# Substitutions in a minibinder against 5-formyltetrahydrofolate cyclo-ligase

The target is 5-formyltetrahydrofolate cyclo-ligase from Bacteria candidate phyla.

Target sequence: MANKRNIRINNINIRNSLSPAVRSEKSAKIAEQLEALEIFKDAEHVLFYYANETEVNTLPLIEKWSKKKNIYLPKIVKKNEFRALPFEGIKNLKKGAYNIPEPVYDGEDKFEDKLDLIIVPGVAFDTHGNRIGMGKGFYDRYLEHLHKAPKVALAYQEQVLDQLPKDPYDEPVDIIITDKNIYYI

Starting binder sequence: MTRREQLLEAAKLGARAVRGYGEDSTLRQMFEYAFAEFPDDDPDEVAADILEVFETDEEVRELAEQ

Here is the predicted structure of the unmutated complex.
Amino acid sequence: MANKRNIRINNINIRNSLSPAVRSEKSAKIAEQLEALEIFKDAEHVLFYYANETEVNTLPLIEKWSKKKNIYLPKIVKKNEFRALPFEGIKNLKKGAYNIPEPVYDGEDKFEDKLDLIIVPGVAFDTHGNRIGMGKGFYDRYLEHLHKAPKVALAYQEQVLDQLPKDPYDEPVDIIITDKNIYYI
Amino acid sequence: MTRREQLLEAAKLGARAVRGYGEDSTLRQMFEYAFAEFPDDDPDEVAADILEVFETDEEVRELAEQ
Repeated sequence: MANKRNIRINNINIRNSLSPAVRSEKSAKIAEQLEALEIFKDAEHVLFYYANETEVNTLPLIEKWSKKKNIYLPKIVKKNEFRALPFEGIKNLKKGAYNIPEPVYDGEDKFEDKLDLIIVPGVAFDTHGNRIGMGKGFYDRYLEHLHKAPKVALAYQEQVLDQLPKDPYDEPVDIIITDKNIYYI
Repeated sequence: MTRREQLLEAAKLGARAVRGYGEDSTLRQMFEYAFAEFPDDDPDEVAADILEVFETDEEVRELAEQ
């Protein structure tokens, strides 16, 4: 049985082996599918991840929909604390933990209870909604506290495996959108 | 292979994956591969080690500056 570490490394390598042009084409198809979903059309408060260079690219979605919806991005506040903060334009982002752009927000308001939809990253998924990310120190801990908001994963089809190992505390995603399929869990 | 050697190998995988994208992209990919390699380690300790590699390793510096 493959362990989670081997799956993470293999799938990062698979994702990174796709050419930039292929990733761009796949990301555009995934974005179109997301935009067509009723759950997305109806959502007023959406948390996106800020895509790195090889993840499914969320940046066009973030910029486009920030004009019509309340868009949030994650910020790591402390070692084990992760907040959803308002996205107020690219110019209001600063590099934060692990060199990831994060919103600048000086207030103490909490936005997590407002979220209607969470767009979730990951390195591997299966067709039962299981997900492997970079580890429990990032998105996994945050997702444990956001039980009510639907979770939609964006993935290249190559990142979807037959079956993943599952830890007792893992929270499955509700929908997986790839460049070829939409999996309703 | 020692933990330090594994970390360096993961860092170089990340740097090579985004060759030509610049320093910010290099560092982000180095973090991603290192976190995938050491998922149970303290992420702040892994990140500190990656920053040291980013600043000091000759091959990583060359890749990052392309």

Every structure and binding outcome here is a computed prediction, and none has been measured.

## 1. Binder positions 28 and 29

Would Arg28 to His together with Gln29 to Asp make the binder better?

Probably not; it looks far worse than the starting design, which remains the current lead. In the binder's second helix, Arg28 forms a salt bridge with target Glu53 and a hydrogen bond to the backbone of target Asn99, while Gln29 hydrogen-bonds to target Asn16 and Thr54. The variant cannot be placed reliably on the target. Both new side chains are shorter and may fall short of these partners, but their effects cannot be separated.

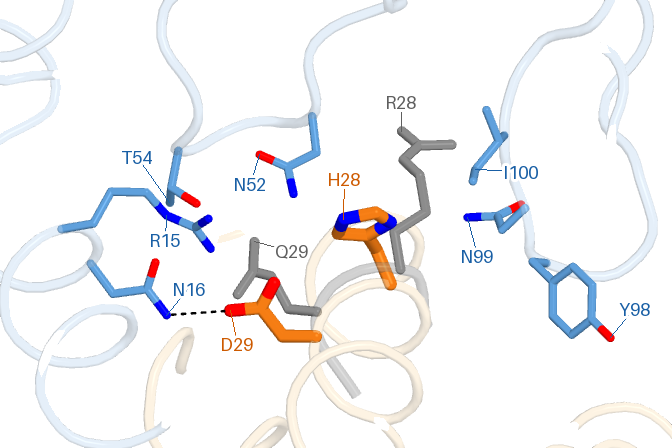
Arg28 to His and Gln29 to Asp near target Asn16, Thr54 and Asn99, with old side chains in gray, new ones in orange and target residues in blue. Only one of the repeated predictions is pictured each time, with dashes for its possible hydrogen bonds; the discussion ignores those that don't recur across predictions.

## 2. Binder position 35

Is Phe35 to Gln tolerated without loss of predicted affinity?

No, much of the predicted affinity is lost. Phe35, in the second helix, rests against target Tyr98, Met134 and Phe138, and with glutamine there the complex becomes uncertain. A polar amide is probably a poor replacement for an aromatic ring in such hydrophobic surroundings.

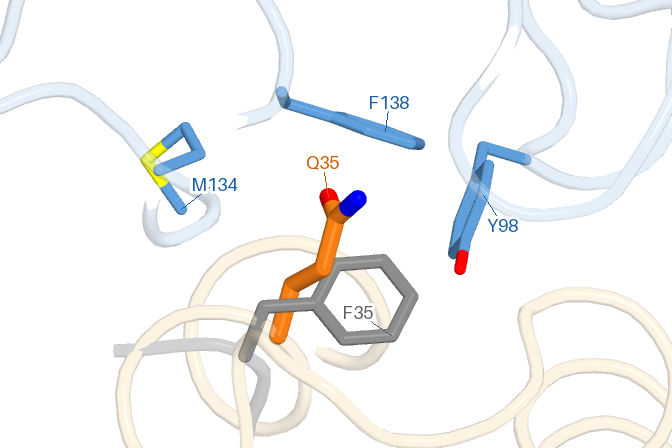
Phe35 to Gln beside target Tyr98, Met134 and Phe138.

## 3. Binder position 24

If we swap in Asp24 to Arg, does the modelled binder hold onto the target any differently?

Yes, it is predicted to lose hold. Asp24, early in the second helix, makes a salt bridge with target Lys95 and hydrogen bonds with target Asn99. The arginine variant has no dependable binding position. Reversing the charge plausibly turns attraction to the lysine into repulsion.

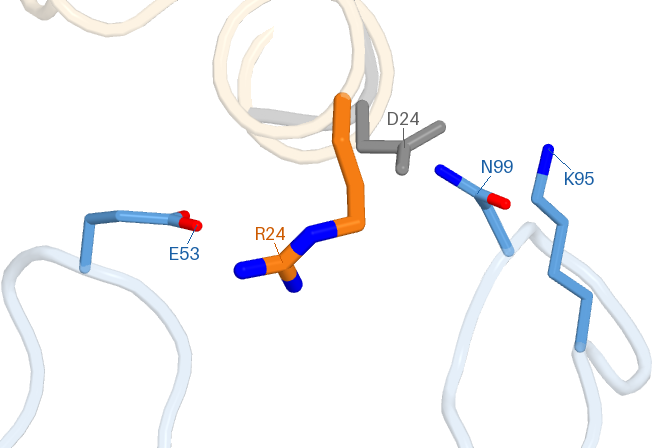
Asp24 to Arg near target Glu53, Lys95 and Asn99.

## 4. Binder position 54

Is predicted binding to the target diminished in the Phe54 to Leu variant?

No; it is enhanced in the model, and this design becomes the current lead. Neither side chain at this third-helix position keeps in contact with the target, and the changes appear elsewhere. Binder Val18 now meets target Glu53, and binder Arg28 trades its hydrogen bond to the backbone of target Asn99 for bonds to the backbone of target Tyr50 and Ala51. The smaller leucine may let the helices settle differently, though the contacts do not establish this.

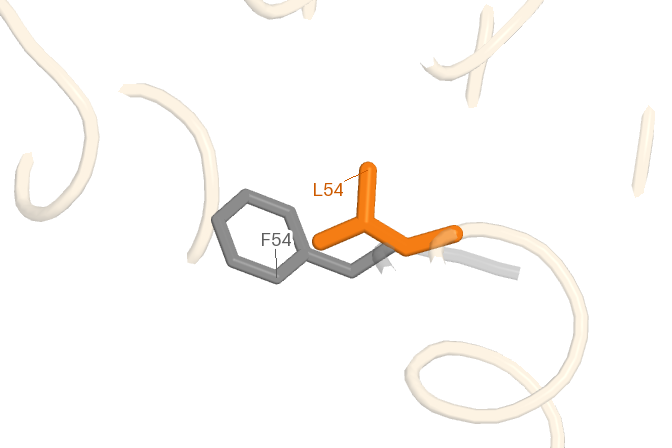
Phe54 to Leu, with no target residue close enough to be drawn.

## 5. Binder positions 37 and 39

Would Glu37 to Leu together with Pro39 to Asp make the binder better?

Probably, yes. Predicted binding improves, and both substitutions join Leu54 in the current lead. At the end of the second helix, Leu37 gives up the glutamate's salt bridge with target Arg5 but makes a backbone hydrogen bond to it. In the following loop, Pro39 only leans on target Arg8, whereas Asp39 forms salt bridges with both Arg5 and Arg8 and touches target Gly135.

Binder Asp40 also pairs with target Arg5, and binder Phe35 and the backbone of Phe38 reach target Lys136. An acidic loop seems well suited to this basic patch, although neither substitution can take the credit alone.

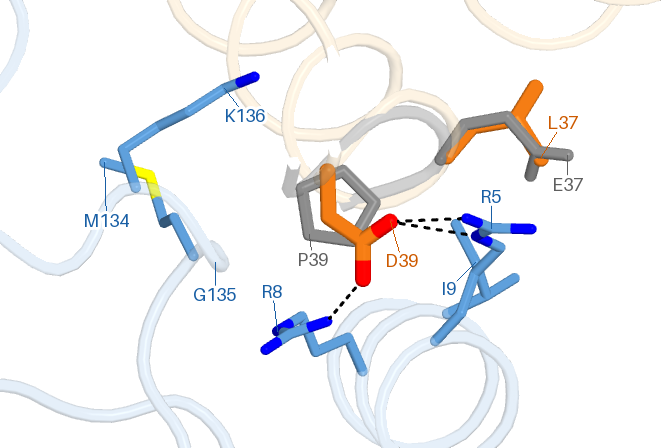
Glu37 to Leu and Pro39 to Asp near target Arg5, Arg8, Gly135 and Lys136.

## 6. Binder position 29

Is Gln29 to Glu tolerated without loss of predicted affinity?

No, predicted affinity falls sharply. In the current lead, Gln29 hydrogen-bonds to target Asn16, Asn52 and Thr54; with glutamate, no trustworthy complex emerges. The two side chains are nearly the same shape, but glutamate cannot donate a hydrogen bond and brings a negative charge near target Glu53. The site probably prefers a neutral amide.

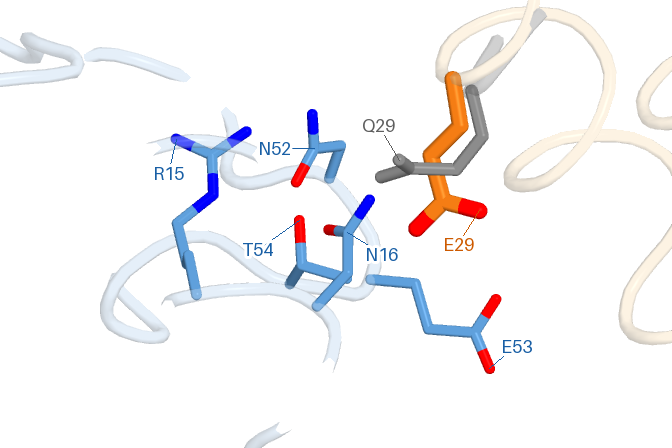
Gln29 to Glu among target Asn16, Asn52, Glu53 and Thr54.

## 7. Binder positions 13 and 29

If we swap in Leu13 to Ile and Gln29 to Arg, does the modelled binder hold onto the target any differently?

Yes, its predicted hold is far weaker. Leu13, in the first helix, only grazes target Asn13, while Gln29 supplies the hydrogen bonds just described. How the variant would sit on the target is unclear. A long, charged arginine at the sensitive position 29 is the likelier cause, but a contribution from the isoleucine cannot be excluded.

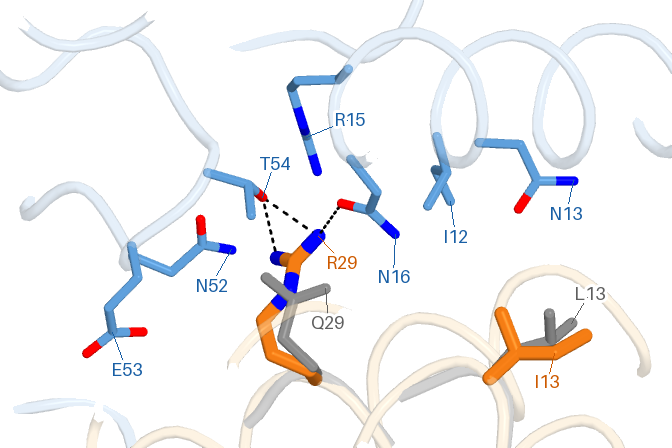
Leu13 to Ile and Gln29 to Arg near target Asn13, Asn16, Asn52 and Thr54.

## 8. Binder position 55

Is predicted binding to the target diminished in the Glu55 to Asp variant?

No, it looks about the same, and the current lead keeps Glu55. Neither residue makes lasting contact with the target from this spot in the third helix. Shortening a side chain away from the interface while keeping its charge probably disturbs little.

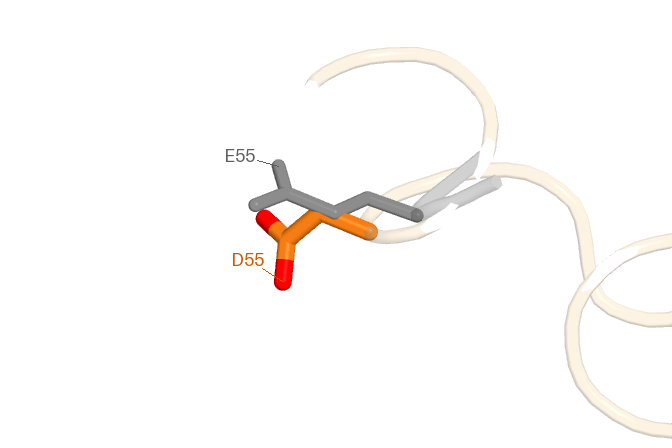
Glu55 to Asp, with no target residue near enough to show.

## 9. Binder position 39

Would Asp39 to Gln make the binder better?

Probably not; it looks worse than the current lead. Glutamine in this loop hydrogen-bonds to target Arg8 and, through the backbone, to target Lys136, but the salt bridges with target Arg5 and Arg8 are gone. Because this substitution is made alone, it suggests that negative charge at position 39 is worth more than neutral hydrogen bonds.

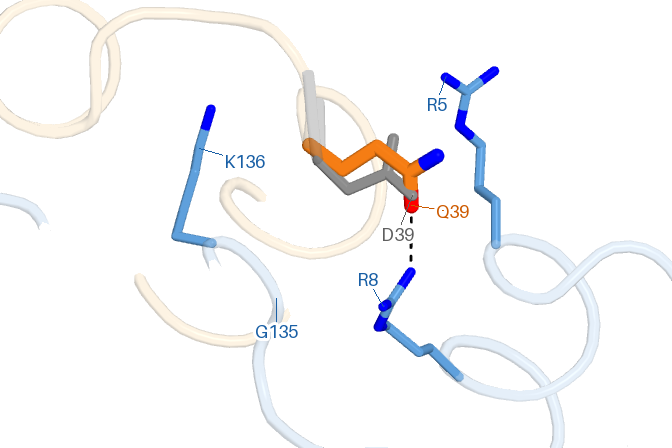
Asp39 to Gln beside target Arg5, Arg8 and Lys136.

## 10. Binder position 25

Is Ser25 to Thr tolerated without loss of predicted affinity?

Yes, predicted affinity is essentially unchanged, and the current lead keeps its serine. Ser25, in the second helix, touches and hydrogen-bonds to target Glu53. Threonine keeps the contact without the bond, and binder Asp24 loses a hydrogen bond to target Asn99. These particular bonds appear dispensable, at least with another small residue here.

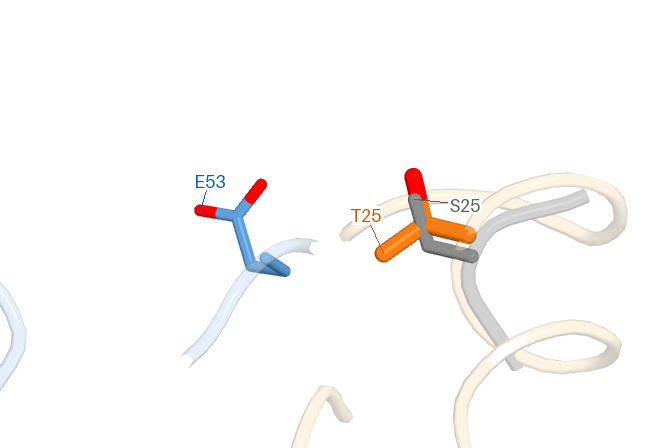
Ser25 to Thr next to target Glu53.

## 11. Binder positions 21 and 42

If we swap in Tyr21 to Phe and Asp42 to Tyr, does the modelled binder hold onto the target any differently?

Yes, it is expected to hold on far less well. In the loop after the first helix, Phe21 keeps the tyrosine's contact with target Glu53 and adds one with target Pro20. In the loop after the second helix, Tyr42 abandons the aspartate's salt bridge with target Lys79 and finds no stable partner.

Binder Asp40 shifts from target Arg5 to Lys136, binder Phe38 loses its backbone bond to that lysine, and binder Glu32 leaves target Met134. Disruption of the acidic loop is a plausible cause, but neither substitution is tested alone.

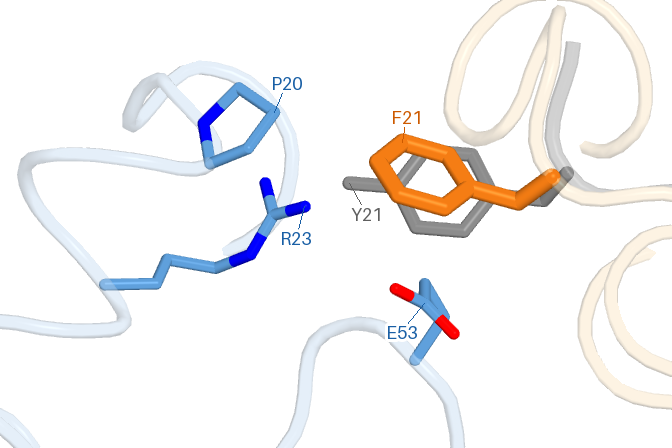
Tyr21 to Phe near target Pro20, Arg23 and Glu53.

## 12. Binder position 32

Is predicted binding to the target diminished in the Glu32 to Lys variant?

Yes, it is greatly diminished in the prediction. From the middle of the second helix, Glu32 forms a salt bridge with target Arg15, hydrogen-bonds to target Asn52 and lies against target Ile12 and Met134. The lysine variant yields no credible bound arrangement. Target Glu55 is close enough that a positive charge might seem attractive, yet pairing with Arg15 apparently matters more.

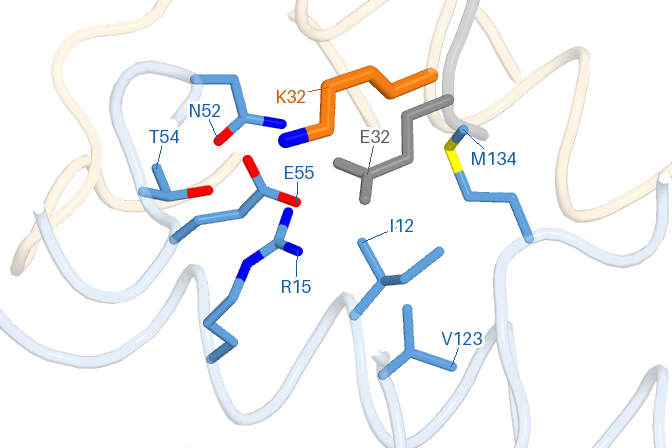
Glu32 to Lys, with the variant laid onto the earlier design's pose, near target Arg15, Asn52, Glu55 and Met134.

## 13. Binder position 29

Would Gln29 to Tyr make the binder better?

Probably not; it looks far worse. Tyrosine lies against target Asn16, Asn52, Glu53 and Thr54 and hydrogen-bonds to all but Asn16. Besides that lost bond, binder Asp24 loses one to target Asn99 and binder Glu32 loses its bond to target Asn52. The bulky ring may unsettle the surrounding polar network, so a wider set of contacts need not mean a better fit.

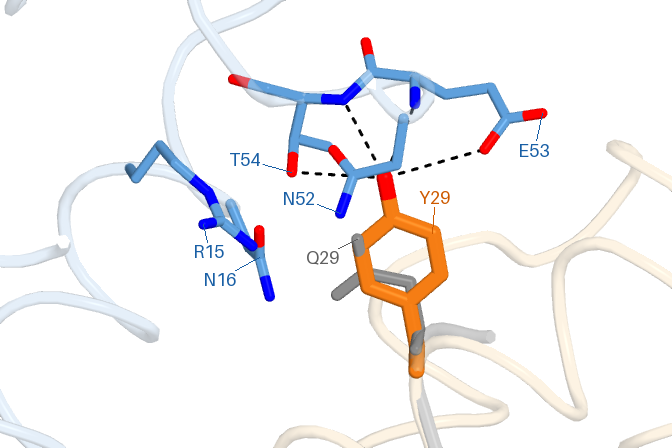
Gln29 to Tyr among target Asn16, Asn52, Glu53 and Thr54.

## 14. Binder position 18

Is Val18 to Tyr tolerated without loss of predicted affinity?

No, predicted affinity drops. Val18, in the first helix, just brushes target Glu53 and Thr54. Tyrosine presses against both and hydrogen-bonds to their backbone and to target Asn52, while binder Gln29 gains a bond to target Arg15. These gains do not explain the decline, though a large ring may crowd the target loop that Gln29 also uses.

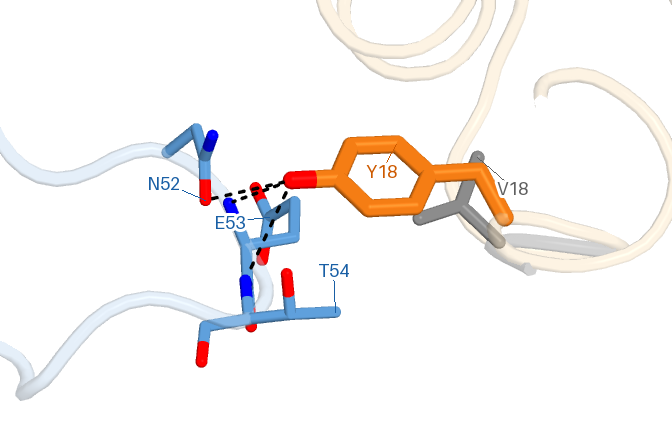
Val18 to Tyr beside target Asn52, Glu53 and Thr54.

## 15. Binder positions 25 and 39

If we swap in Ser25 to Met and Asp39 to His, does the modelled binder hold onto the target any differently?

Yes, it loses much of its predicted hold, and its placement becomes unreliable. Histidine removes the charge that pairs Asp39 with target Arg5 and Arg8, a loss that is also costly with glutamine. Methionine replaces the small serine beside target Glu53 and may be too large there. How much each contributes is unknown.

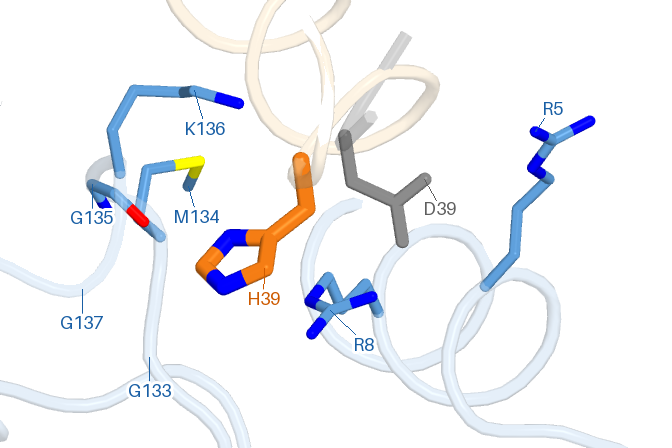
Asp39 to His near target Arg5, Arg8 and Lys136.

## 16. Binder position 23

Is predicted binding to the target diminished in the Glu23 to Val variant?

No; the prediction improves, and this design becomes the current lead. Position 23 lies at the start of the second helix, where neither glutamate nor valine consistently touches the target. The contacts do not explain the gain, which may be an indirect effect on the neighboring interface residues.

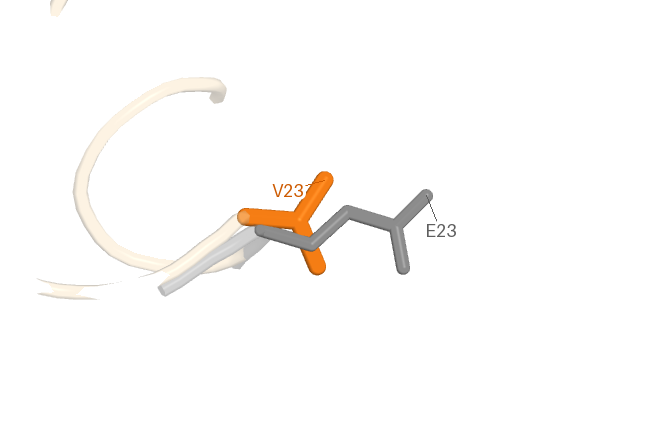
Glu23 to Val, with no target residue within drawing distance.

## What does this target want from a binder?

The best design overall carries Glu23 to Val, Glu37 to Leu, Pro39 to Asp and Phe54 to Leu. Its interface is modelled with confidence, and it is predicted to bind far better than the starting design.

Final binder sequence: MTRREQLLEAAKLGARAVRGYGVDSTLRQMFEYAFALFDDDDPDEVAADILEVLETDEEVRELAEQ

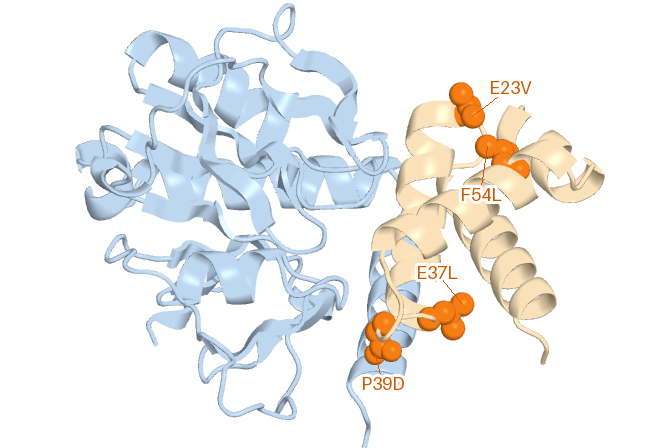
The whole final complex, with the target in pale blue, the binder in pale orange and side chains that differ from the start as orange spheres.

The binder's second helix carries most of the interface. There the predictions favor an aromatic Phe35 against target Tyr98 and Met134, a neutral Gln29 among target Asn16, Asn52 and Thr54, and acidic Asp24 and Glu32 facing target Lys95 and Arg15. Serine or threonine serves at position 25. Binder Arg28 bonds to the backbone of target Tyr50 and Ala51, though it is never changed alone.

In the following loop, the predictions favor negative charge, most clearly Asp39 against target Arg5 and Arg8, with binder Asp40 and Asp42 also pairing with target Arg5 and Lys79. Away from the interface, they favor Val23 and Leu54 for reasons that remain uncertain.

They argue against reversing the charge at binder position 24 or 32, neutralizing position 39, putting a polar amide at 35 or charge at 29, and placing a bulky tyrosine at 18 or 29, even when it adds contacts.